# Fitting an antibody to the surface of NEDD8

One face of the ubiquitin-like protein NEDD8 is a β-sheet with exposed hydrophobic side chains, bordered by short loops, basic residues and the C-terminal tail. An antibody Fv covered this face, and a script tried substitutions in it, each time starting from the best design so far, the baseline. Every structure and binding effect here was computed, not measured.

Target sequence: MLIKVKTLTGKEIEIDIEPTDKVDRIKERVEEKEGIPPQQQRLIFSGKQMNDDKTAADYKVQGGSVLHLVLALRGGDSILTPCV

Starting antibody: VH: EVQLLESGPGLVKPSQTLSLTCTVSGGSIIDDDDVWSWIRQHPGKGLEWIGYITYSGRANYNPSLKSRVAMSVDTSKNQFSLTLSSVTAADTAVYYCARMGRFLFFADIWGQGTLVTVSS VL: DIQMTQSPSSLSASVGDRVTIACRASQSIFAYLNWYQQKPGKAPKLLIYAADSLESGVPSRFSGSGSGTDFTLTISSVRPEDFATYFCQQFFTDSLTFGQGTKVDIK

Folding the sequences together gives this model.
């Protein structure tokens, strides 16, 4: 199924995933397209951060769903500095 | 289900310090995905963000209030608190505590709000 | 600080009307914008996050659009329960700011 991954800067990509794909696999698909290591990726769906060990189906992701990508640019999460 | 409740005095005299506490129930304040926030609303007007704090005690404040505001967290009581010093009538407002997601900074859970009046 | 300016300050609408509310940022905030609804005597409620994503449990008649400096909240067919004040909020900077609000009255 095709889903969209969207940044808060307006960049959109489409990726093809299966409902059984884990979130860490989805991050690998994003890396293939954008060159961003999965460790630097935070995927948000329905307002919640997606856990790597869960599947797309666990979050009820469907064809045409939009995931938000937020980047952790320093490898650690700075709560006082929003990622760009 | 997580709930937030503000507590503290509803009347404060000018030049004194306003102190409020937010009690979190139905969940833990110790949460890496959230920041704990204070937001106020002046009578008949819009919303003003005061600040947020992590459960570990790292805070960020509205620059216009930074010199007068302090926030703290007490994880053993599942509470976070606000102090605002040297209050004037301009600080009269309904004060809300809220849970915010740390990545998208939206407040998805709000307390009911408490009116604080600054008057002689 | 990024100033958020909403227009109009208030409006009246009949049930079934399409209502649009504008929010303008003083500089580009890309899509770093959230929308809230506040009914009289109640705390605000999140409607839309990241400019155009609908919060769980919010009716599909609500939608958000825009990026950069100009944003719109739309109610496609207003209902009596939509009588409220609506706020936009930016999170592009560490200094979170809200618009001044738009009051929607239902005739």
């Amino acid at each position: 199924m095709l889903i969209k991954v969207k940044t808060l800067t307006g960049k959109e990509i489409e990726i093809d995933i299966e409902p059984t794909d884990k979130v860490d696999r989805i991050k690998e698909r994003v890396e293939e397209k954008e060159g961003i290591p999965p460790q630097q990726q935070r995927l948000i769906f329905s307002g919640k951060q997606m856990n790597d060990d869960k599947t797309a189906a666990d979050y009820k992701v469907q064809g045409g769903s939009v995931l938000h990508l937020v980047l952790a640019l320093r490898g650690g999460d700075s709560i006082l500095t929003p990622c760009v | 289900e997580v709930q937030l409740l503000e507590s503290g005095p509803g009347l404060v005299k000018p030049s004194q310090t306003l102190s409020l506490t937010c009690t979190v129930s139905g969940g833990s304040i110790i949460d890496d995905d959230d920041v704990w926030s204070w937001i106020r609303q002046h009578p008949g007007k819009g919303l003003e963000w005061i600040g947020y704090i992590t459960y570990s005690g790292r805070a960020n404040y509205n620059p216009s209030l930074k010199s007068r505001v302090a926030m703290s967290v007490d994880t053993s009581k599942n509470q976070f608190s606000l102090t605002l010093s040297s209050v004037t009538a301009a600080d009269t407002a309904v004060y809300y505590c809220a849970r915010m997601g740390r990545f998208l900074f939206f407040a998805d859970i709000w307390g009911q709000g408490t009116l604080v009046t600054v008057s002689s | 600080d990024i100033q958020m300016t909403q227009s109009p300050s208030s409006l009246s609408a009949s049930v079934g009307d399409r209502v649009t509310i504008a929010c303008r940022a003083s500089q580009s905030i890309f899509a770093y914008l959230n929308w809230y609804q506040q009914k009289p005597g109640k705390a605000p409620k999140l409607l839309i996050y990241a400019a155009d994503s609908l919060e769980s449990g919010v009716p599909s008649r609500f939608s958000g659009s825009g990026s950069g400096t100009d944003f719109t909240l739309t109610i496609s067919s207003v209902r009596p329960e939509d009588f409220a004040t609506y706020f936009c909020q930016q999170f592009f900077t560490d200094s979170l700011t809200f618009g001044q609000g738009t009051k929607v009255d239902i005739k």

Numbering runs sequentially along each chain rather than following an antibody scheme. Antibody residues are labelled heavy-chain or light-chain, and all others belong to NEDD8.

## Round 1: heavy-chain p.Val35Thr and p.Tyr52Trp

Heavy-chain Val35 had no consistent contact with NEDD8, and heavy-chain Tyr52 only grazed Ile79. Changing them to threonine and tryptophan came out behind in the prediction. The variant could not be placed reliably on the target, leaving no contacts to explain why. The starting design remained the baseline.

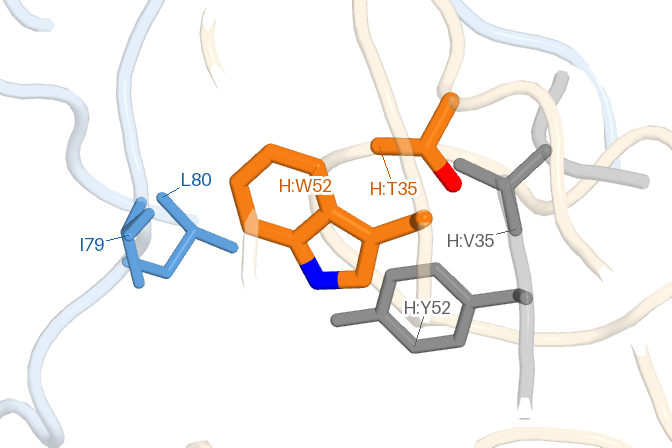
Heavy-chain p.Tyr52Trp and p.Val35Thr with NEDD8 Ile79 and Leu80, showing old side chains in gray, new ones in orange and target residues in blue. These views use one predicted model apiece and draw its polar contacts as dashes; the text counts only contacts that most of the models share.

## Round 2: heavy-chain p.Arg102Leu and light-chain p.Asp52Leu

Heavy-chain Arg102 formed a salt bridge with Asp77, lay against Ile79 and sat near the like-charged Arg42. Light-chain Asp52 paired with Lys6. Leucine at both positions was predicted to weaken binding and was dropped. No dependable binding mode emerged. Leucine cannot form either salt bridge, though which loss mattered is unclear.

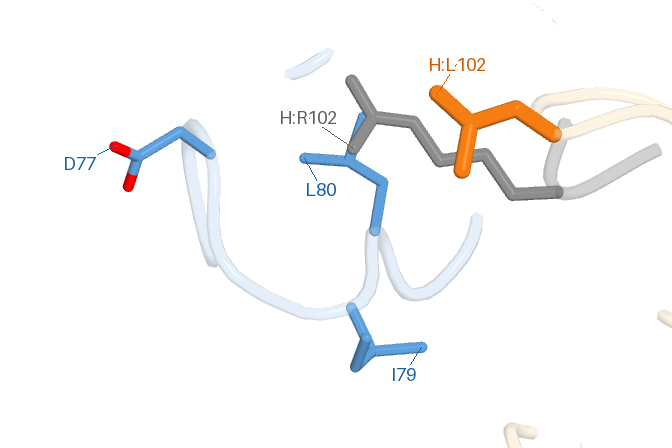
Heavy-chain p.Arg102Leu with NEDD8 Asp77, Ile79 and Leu80.

## Round 3: heavy-chain p.Phe106Leu and light-chain p.Ala31Trp

Heavy-chain Phe106 rested on Gly47, while light-chain Ala31 touched Leu8 and shared a backbone hydrogen bond with it. The pair of substitutions underperformed in silico and was discarded. Its placement was uncertain, so crowding by the tryptophan and poorer coverage of Gly47 are only guesses.

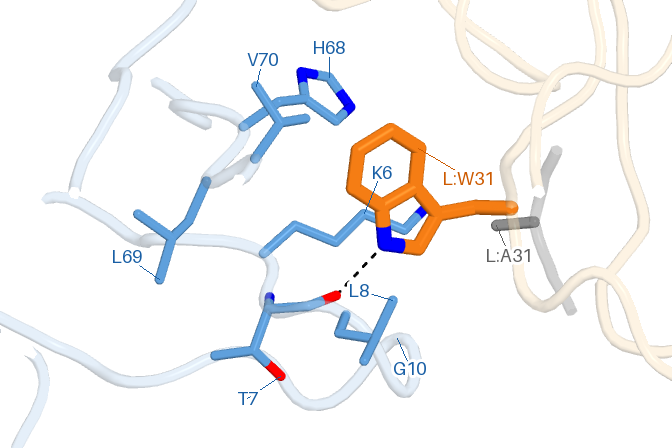
Light-chain p.Ala31Trp with NEDD8 residues including Lys6, Leu8, Gly10 and His68.

## Round 4: heavy-chain p.Phe103Leu and p.Leu104Met

In CDR-H3, heavy-chain Phe103 covered Arg42, Ile44 and Gln49, and heavy-chain Leu104 met Leu8 and Ile44. Substituting both left the prediction about level, and the baseline stood. The leucine added Leu80 and the methionine added His68 and Val70, but light-chain Ala50 lost His68. The changes may have offset one another.

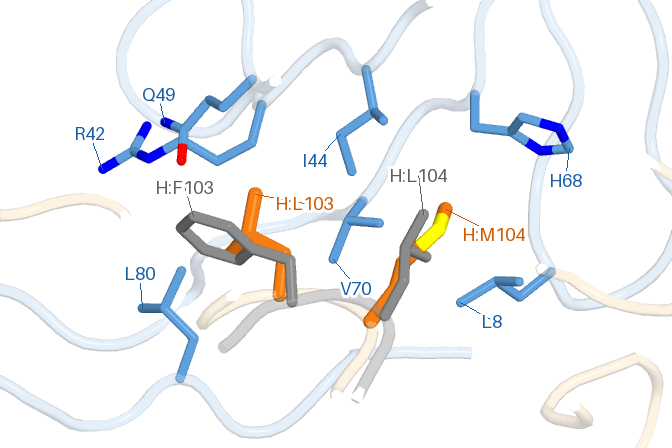
Heavy-chain p.Phe103Leu and p.Leu104Met with NEDD8 residues including Leu8, Arg42, Ile44 and Val70.

## Round 5: light-chain p.Ala31Leu

Light-chain Ala31, in CDR-L1, held Leu8 through packing and a backbone hydrogen bond. Leucine here was expected to enhance affinity, and the variant became the baseline. It preserved both interactions and also reached Lys6 and Gly10. The longer side chain probably filled space beside this target loop without disturbing the backbone pairing.

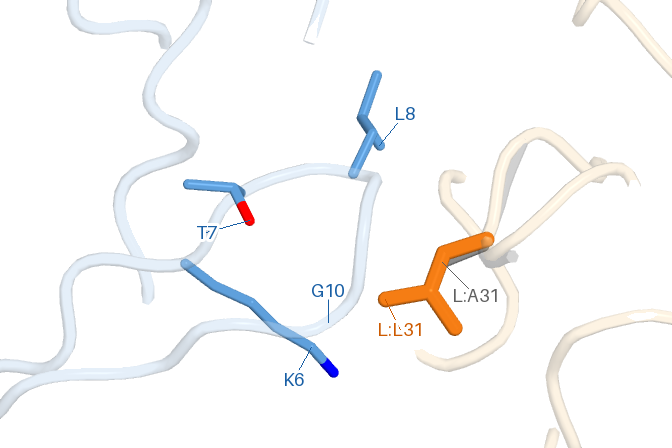
Light-chain p.Ala31Leu with NEDD8 Lys6, Thr7, Leu8 and Gly10.

## Round 6: light-chain p.Phe30Gln and p.Tyr32Arg

Light-chain Phe30 lay against Thr9. Light-chain Tyr32 touched Leu8 and Pro82 and hydrogen-bonded to the Cys83 backbone. Glutamine and arginine in their places gave a predicted gain, and both were carried forward. The glutamine still met Thr9, while the arginine retained only Leu8. With nothing added, the contacts do not account for the improvement.

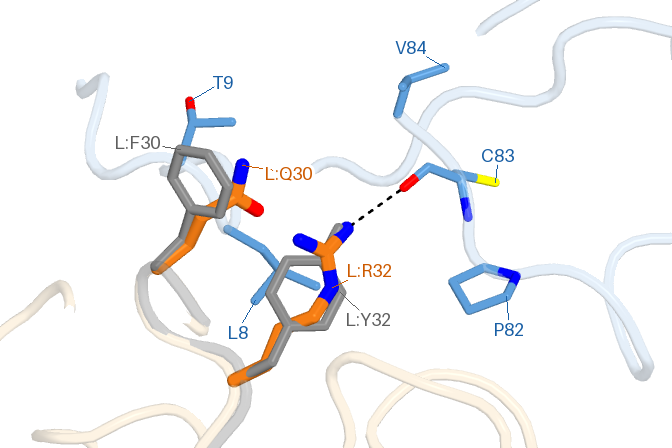
Light-chain p.Tyr32Arg and p.Phe30Gln with NEDD8 Leu8, Thr9, Pro82 and Cys83.

## Round 7: heavy-chain p.Gly101Leu, p.Arg102Asp and p.Leu104Met, and light-chain p.Glu55Gln

Heavy-chain Gly101 and light-chain Glu55 had no lasting target contacts. Heavy-chain Arg102 touched Ile79 and remained near Arg42, and heavy-chain Leu104 covered Leu8 and Ile44. The four substitutions together outperformed the baseline in silico and replaced it.

The antibody shifted on the target. In the heavy chain, Leu101 reached Ile44, Met104 added Val70, Asp102 grazed Gln49 and Phe103 picked up Val70 and Ala72. Heavy-chain Asp33 gained a hydrogen bond to Gln49, while contacts with Lys48 were lost. Light-chain Gln55 just brushed Gly47. Fuller hydrophobic coverage and less repulsion from Arg42 are plausible reasons, but no single substitution can be credited.

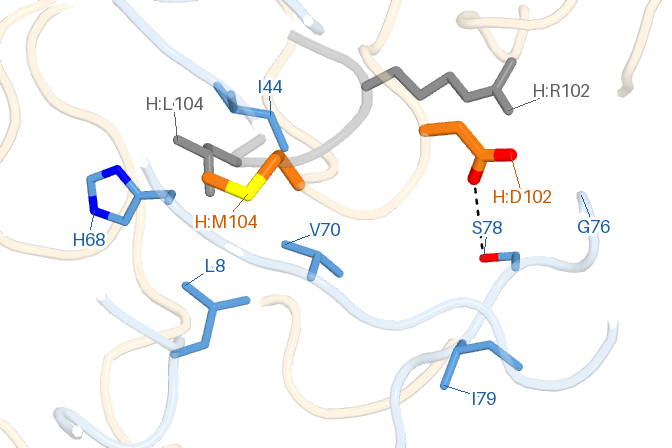
Heavy-chain p.Leu104Met and p.Arg102Asp with NEDD8 residues including Leu8, Ile44, Val70 and Ile79.

## Round 8: light-chain p.Gln55Arg and p.Phe91Lys

Light-chain Gln55 skimmed Gly47, and light-chain Phe91 pressed against Leu8. Making both basic produced a large predicted loss, and neither change was kept. The antibody moved, leaving the arginine without a stable partner and the lysine only brushing Ile79. The hydrogen bond from heavy-chain Asp33 to Gln49 also vanished. Lysine probably suited the hydrophobic Leu8 poorly, and added positive charge may have been unwelcome on this basic face.

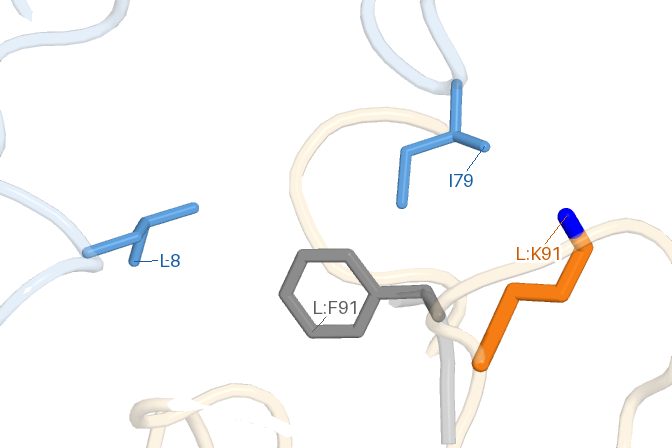
Light-chain p.Phe91Lys with NEDD8 Leu8 and Ile79.

## Round 9: light-chain p.Arg32Tyr and p.Thr93Ser

Light-chain Arg32 contacted Leu8, and light-chain Thr93 made glancing contact with Leu80. Predicted binding was essentially unchanged with tyrosine and serine, so the baseline stayed. The tyrosine kept Leu8, apparently standing in for arginine, and the serine had no regular partner. Heavy-chain Phe103 lost Arg42 and heavy-chain Met104 lost Leu8, at no evident net cost.

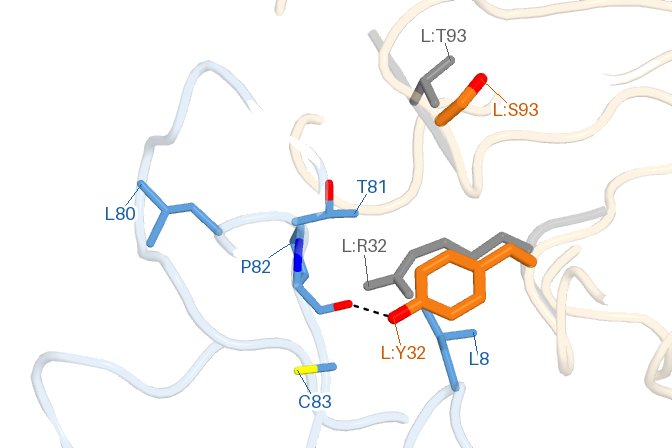
Light-chain p.Arg32Tyr and p.Thr93Ser with NEDD8 residues including Leu8, Leu80 and Pro82.

## Round 10: heavy-chain p.Phe103Leu and light-chain p.Arg32Tyr

Heavy-chain Phe103 now spanned Arg42, Val70 and Ala72, with light-chain Arg32 still on Leu8. This combination ran about even with the baseline in silico and was not adopted. The leucine kept the phenylalanine's partners, and the tyrosine touched Leu8 and Pro82. As in round 4, heavy-chain position 103 seemed to manage without a ring.

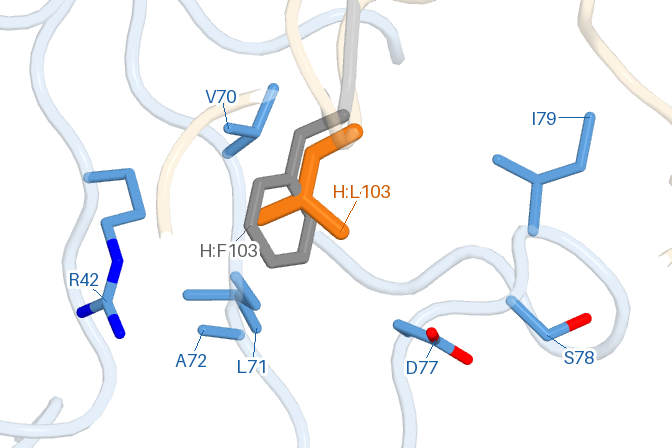
Heavy-chain p.Phe103Leu with NEDD8 residues including Arg42, Val70 and Ala72.

## Round 11: heavy-chain p.Thr54Asn and light-chain p.Phe92Leu

Heavy-chain Thr54 no longer engaged the target, and light-chain Phe92 only grazed Leu80. Asparagine and leucine were predicted to strengthen binding and entered the baseline. The asparagine remained unengaged, and the leucine merely brushed Thr81. Elsewhere, heavy-chain Leu101 gained Gln49 and light-chain Asp94 gained Ile79, so the benefit may have been indirect.

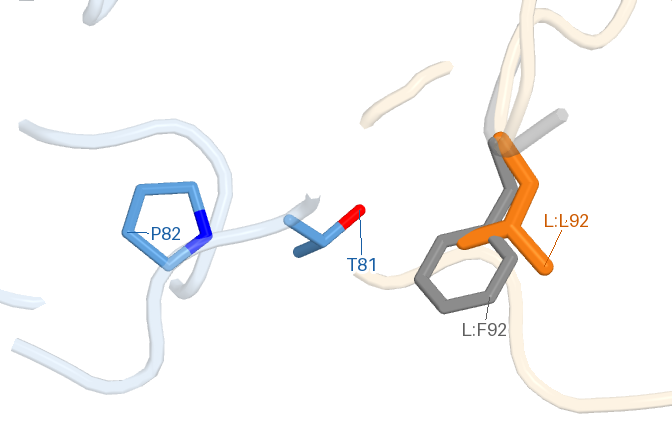
Light-chain p.Phe92Leu with NEDD8 Thr81 and Pro82.

## Round 12: heavy-chain p.Asp102Lys

In this baseline, heavy-chain Asp102 formed a salt bridge with Arg74. Reversing its charge was expected to reduce affinity, so the aspartate stayed. The lysine settled against Ile79, heavy-chain Arg58 left Arg74, and heavy-chain Leu101 left Gln49. New contacts farther along the tail did not compensate. This lone substitution suggests that an acid suits the spot better than a base, given the target arginines nearby.

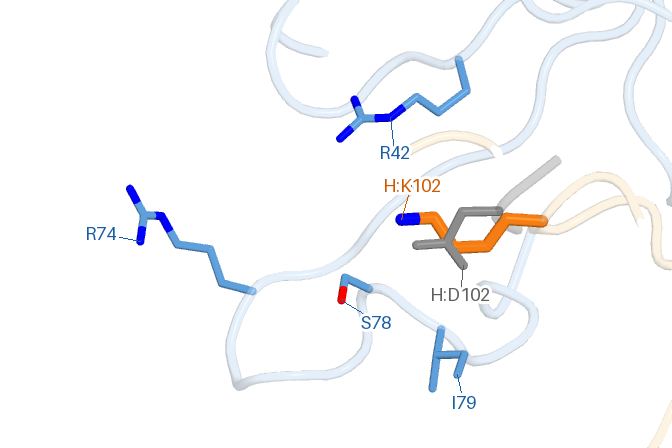
Heavy-chain p.Asp102Lys with NEDD8 Arg42, Arg74, Ser78 and Ile79.

## Round 13: heavy-chain p.Asp102Ser and light-chain p.Phe91Tyr

Heavy-chain Asp102 paired with Arg74, and light-chain Phe91 sat on Leu8. With serine and tyrosine, the design came out far behind in the prediction and was set aside. The tyrosine retained Leu8, but the serine only skimmed Ile79. The antibody shifted, and heavy-chain Arg58 and Phe103 both lost Arg74. Losing the salt bridge likely contributed, though the added hydroxyl beside Leu8 may have too.

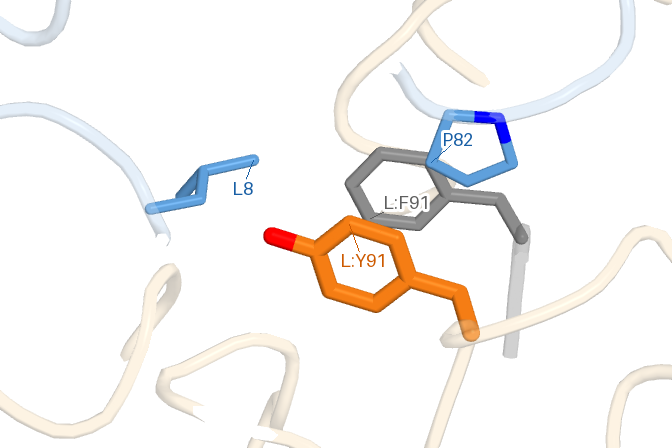
Light-chain p.Phe91Tyr with NEDD8 Leu8 and Pro82.

## Round 14: light-chain p.Ser56Asp and p.Phe91Tyr

Light-chain Ser56 lightly touched Ser46, and light-chain Phe91 lay on Leu8. These substitutions underperformed in silico, leaving the baseline in place. Both new residues kept the same partners, although heavy-chain Leu101 lost Gln49. Every variant at light-chain position 91 so far had added polarity and fallen behind, hinting at a nonpolar preference, but none was tested alone.

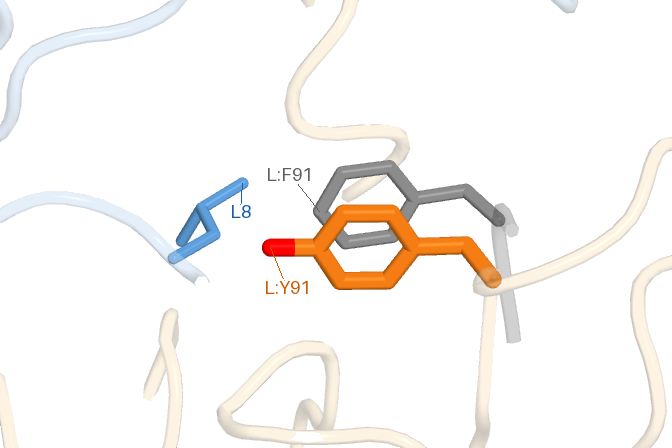
Light-chain p.Phe91Tyr with NEDD8 Leu8.

## Round 15: heavy-chain p.Phe106Leu and light-chain p.Gln30Leu, p.Arg32Tyr and p.Asp94Thr

Heavy-chain Phe106 covered Gly47, while light-chain Gln30, Arg32 and Asp94 touched Thr9, Leu8 and Ile79, respectively. Changing all four was predicted to weaken binding substantially, and the set was rejected.

The antibody repositioned. Light-chain Leu30 and Tyr32 kept their partners, and the tyrosine hydrogen-bonded to the Cys83 backbone. However, light-chain Thr94 lost Ile79 and heavy-chain Leu106 scarcely reached Gly47. A flat ring may cover an exposed glycine better than leucine does, consistent with round 3, though neither round isolated that change.

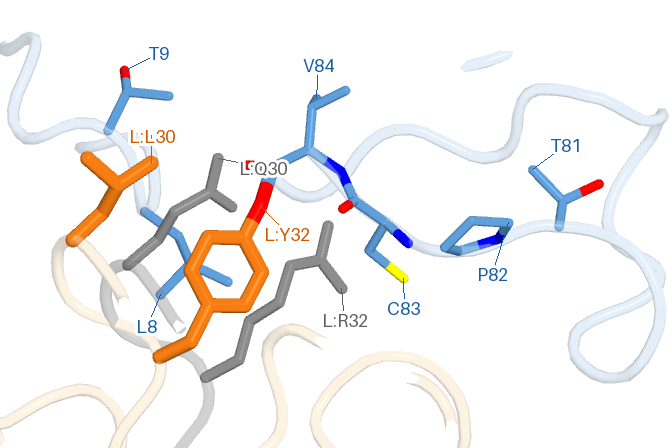
Light-chain p.Arg32Tyr and p.Gln30Leu with NEDD8 residues including Leu8, Thr9 and Cys83.

## Round 16: heavy-chain p.Phe103Tyr and light-chain p.Leu92Pro

Heavy-chain Phe103 nestled among Arg42, Val70, Ala72 and Arg74, and light-chain Leu92 brushed Thr81. The result was a predicted loss, and neither substitution was retained. The tyrosine kept Val70 and Ala72 and reached Thr81, but lost both arginines. The proline had no persistent contact. Either the hydroxyl fitted poorly or the proline constrained CDR-L3 unfavorably, and both remain possible.

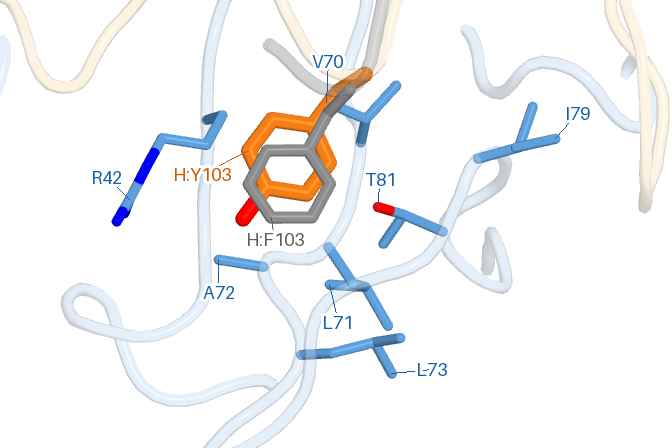
Heavy-chain p.Phe103Tyr with NEDD8 residues including Arg42, Val70, Ala72 and Thr81.

## Round 17: heavy-chain p.Asn60Tyr and p.Met104Val

Heavy-chain Asn60 grazed Asp77, and heavy-chain Met104 stretched across Leu8, Ile44 and Val70. The variant came out behind in the prediction, so the baseline held. The tyrosine found Ile79, but the valine touched only Ile44. It was probably too short to span the hydrophobic patch, although the tyrosine's share in the outcome is unknown.

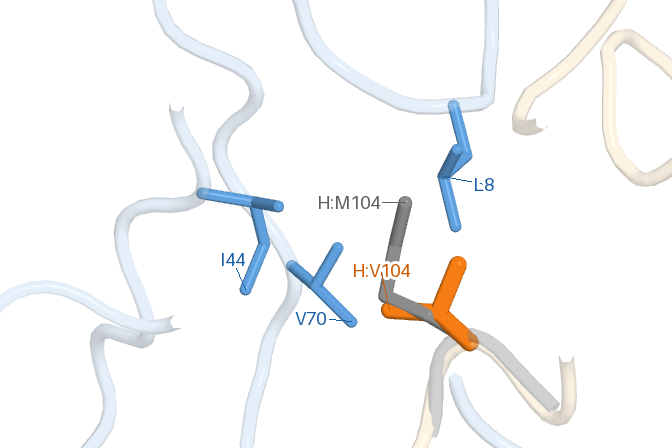
Heavy-chain p.Met104Val with NEDD8 Leu8, Ile44 and Val70.

## The resulting antibody

The round 11 design was the best overall, finishing far ahead of the start in the prediction, with a confidently modelled interface. It carried heavy-chain p.Thr54Asn, p.Gly101Leu, p.Arg102Asp and p.Leu104Met, and light-chain p.Phe30Gln, p.Ala31Leu, p.Tyr32Arg, p.Glu55Gln and p.Phe92Leu.

Final antibody: VH: EVQLLESGPGLVKPSQTLSLTCTVSGGSIIDDDDVWSWIRQHPGKGLEWIGYINYSGRANYNPSLKSRVAMSVDTSKNQFSLTLSSVTAADTAVYYCARMLDFMFFADIWGQGTLVTVSS VL: DIQMTQSPSSLSASVGDRVTIACRASQSIQLRLNWYQQKPGKAPKLLIYAADSLQSGVPSRFSGSGSGTDFTLTISSVRPEDFATYFCQQFLTDSLTFGQGTKVDIK

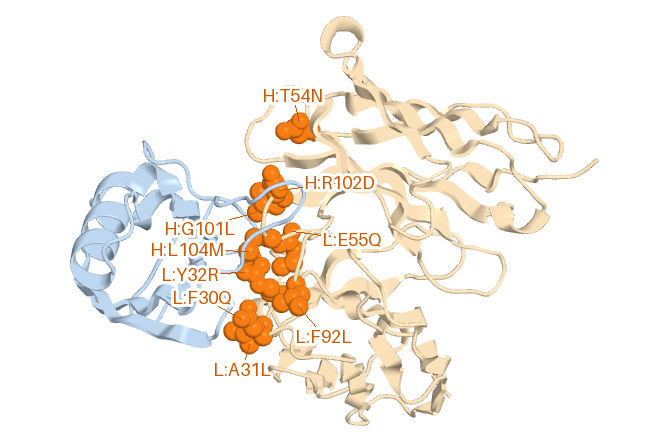
The final complex, with NEDD8 in pale blue, the antibody in pale orange and side chains that differ from the start as orange spheres.

## What NEDD8 wants from a binder

The predictions favored nonpolar coverage of Leu8, Ile44 and Val70. That meant a long side chain such as methionine at heavy-chain 104, phenylalanine or leucine at heavy-chain 103, and phenylalanine at light-chain 91. The clearest single gain was leucine at light-chain 31, which covered the Lys6 to Gly10 loop while keeping the backbone hydrogen bond to Leu8. Light-chain 32 accepted arginine or tyrosine.

Around that core, the favored design placed acids opposite target bases, with heavy-chain Asp102 at Arg74 and light-chain Asp52 at Lys6. Heavy-chain Phe106 and light-chain Tyr49 covered Gly47, and heavy-chain Asp33 and Leu101 held Gln49.

The predictions argued most directly against lysine at heavy-chain 102. With less certainty, since these changes came with others, they also disfavored a polar group at light-chain 91, tryptophan at light-chain 31, tyrosine at heavy-chain 103, a short side chain at heavy-chain 104 and loss of the ring at heavy-chain 106.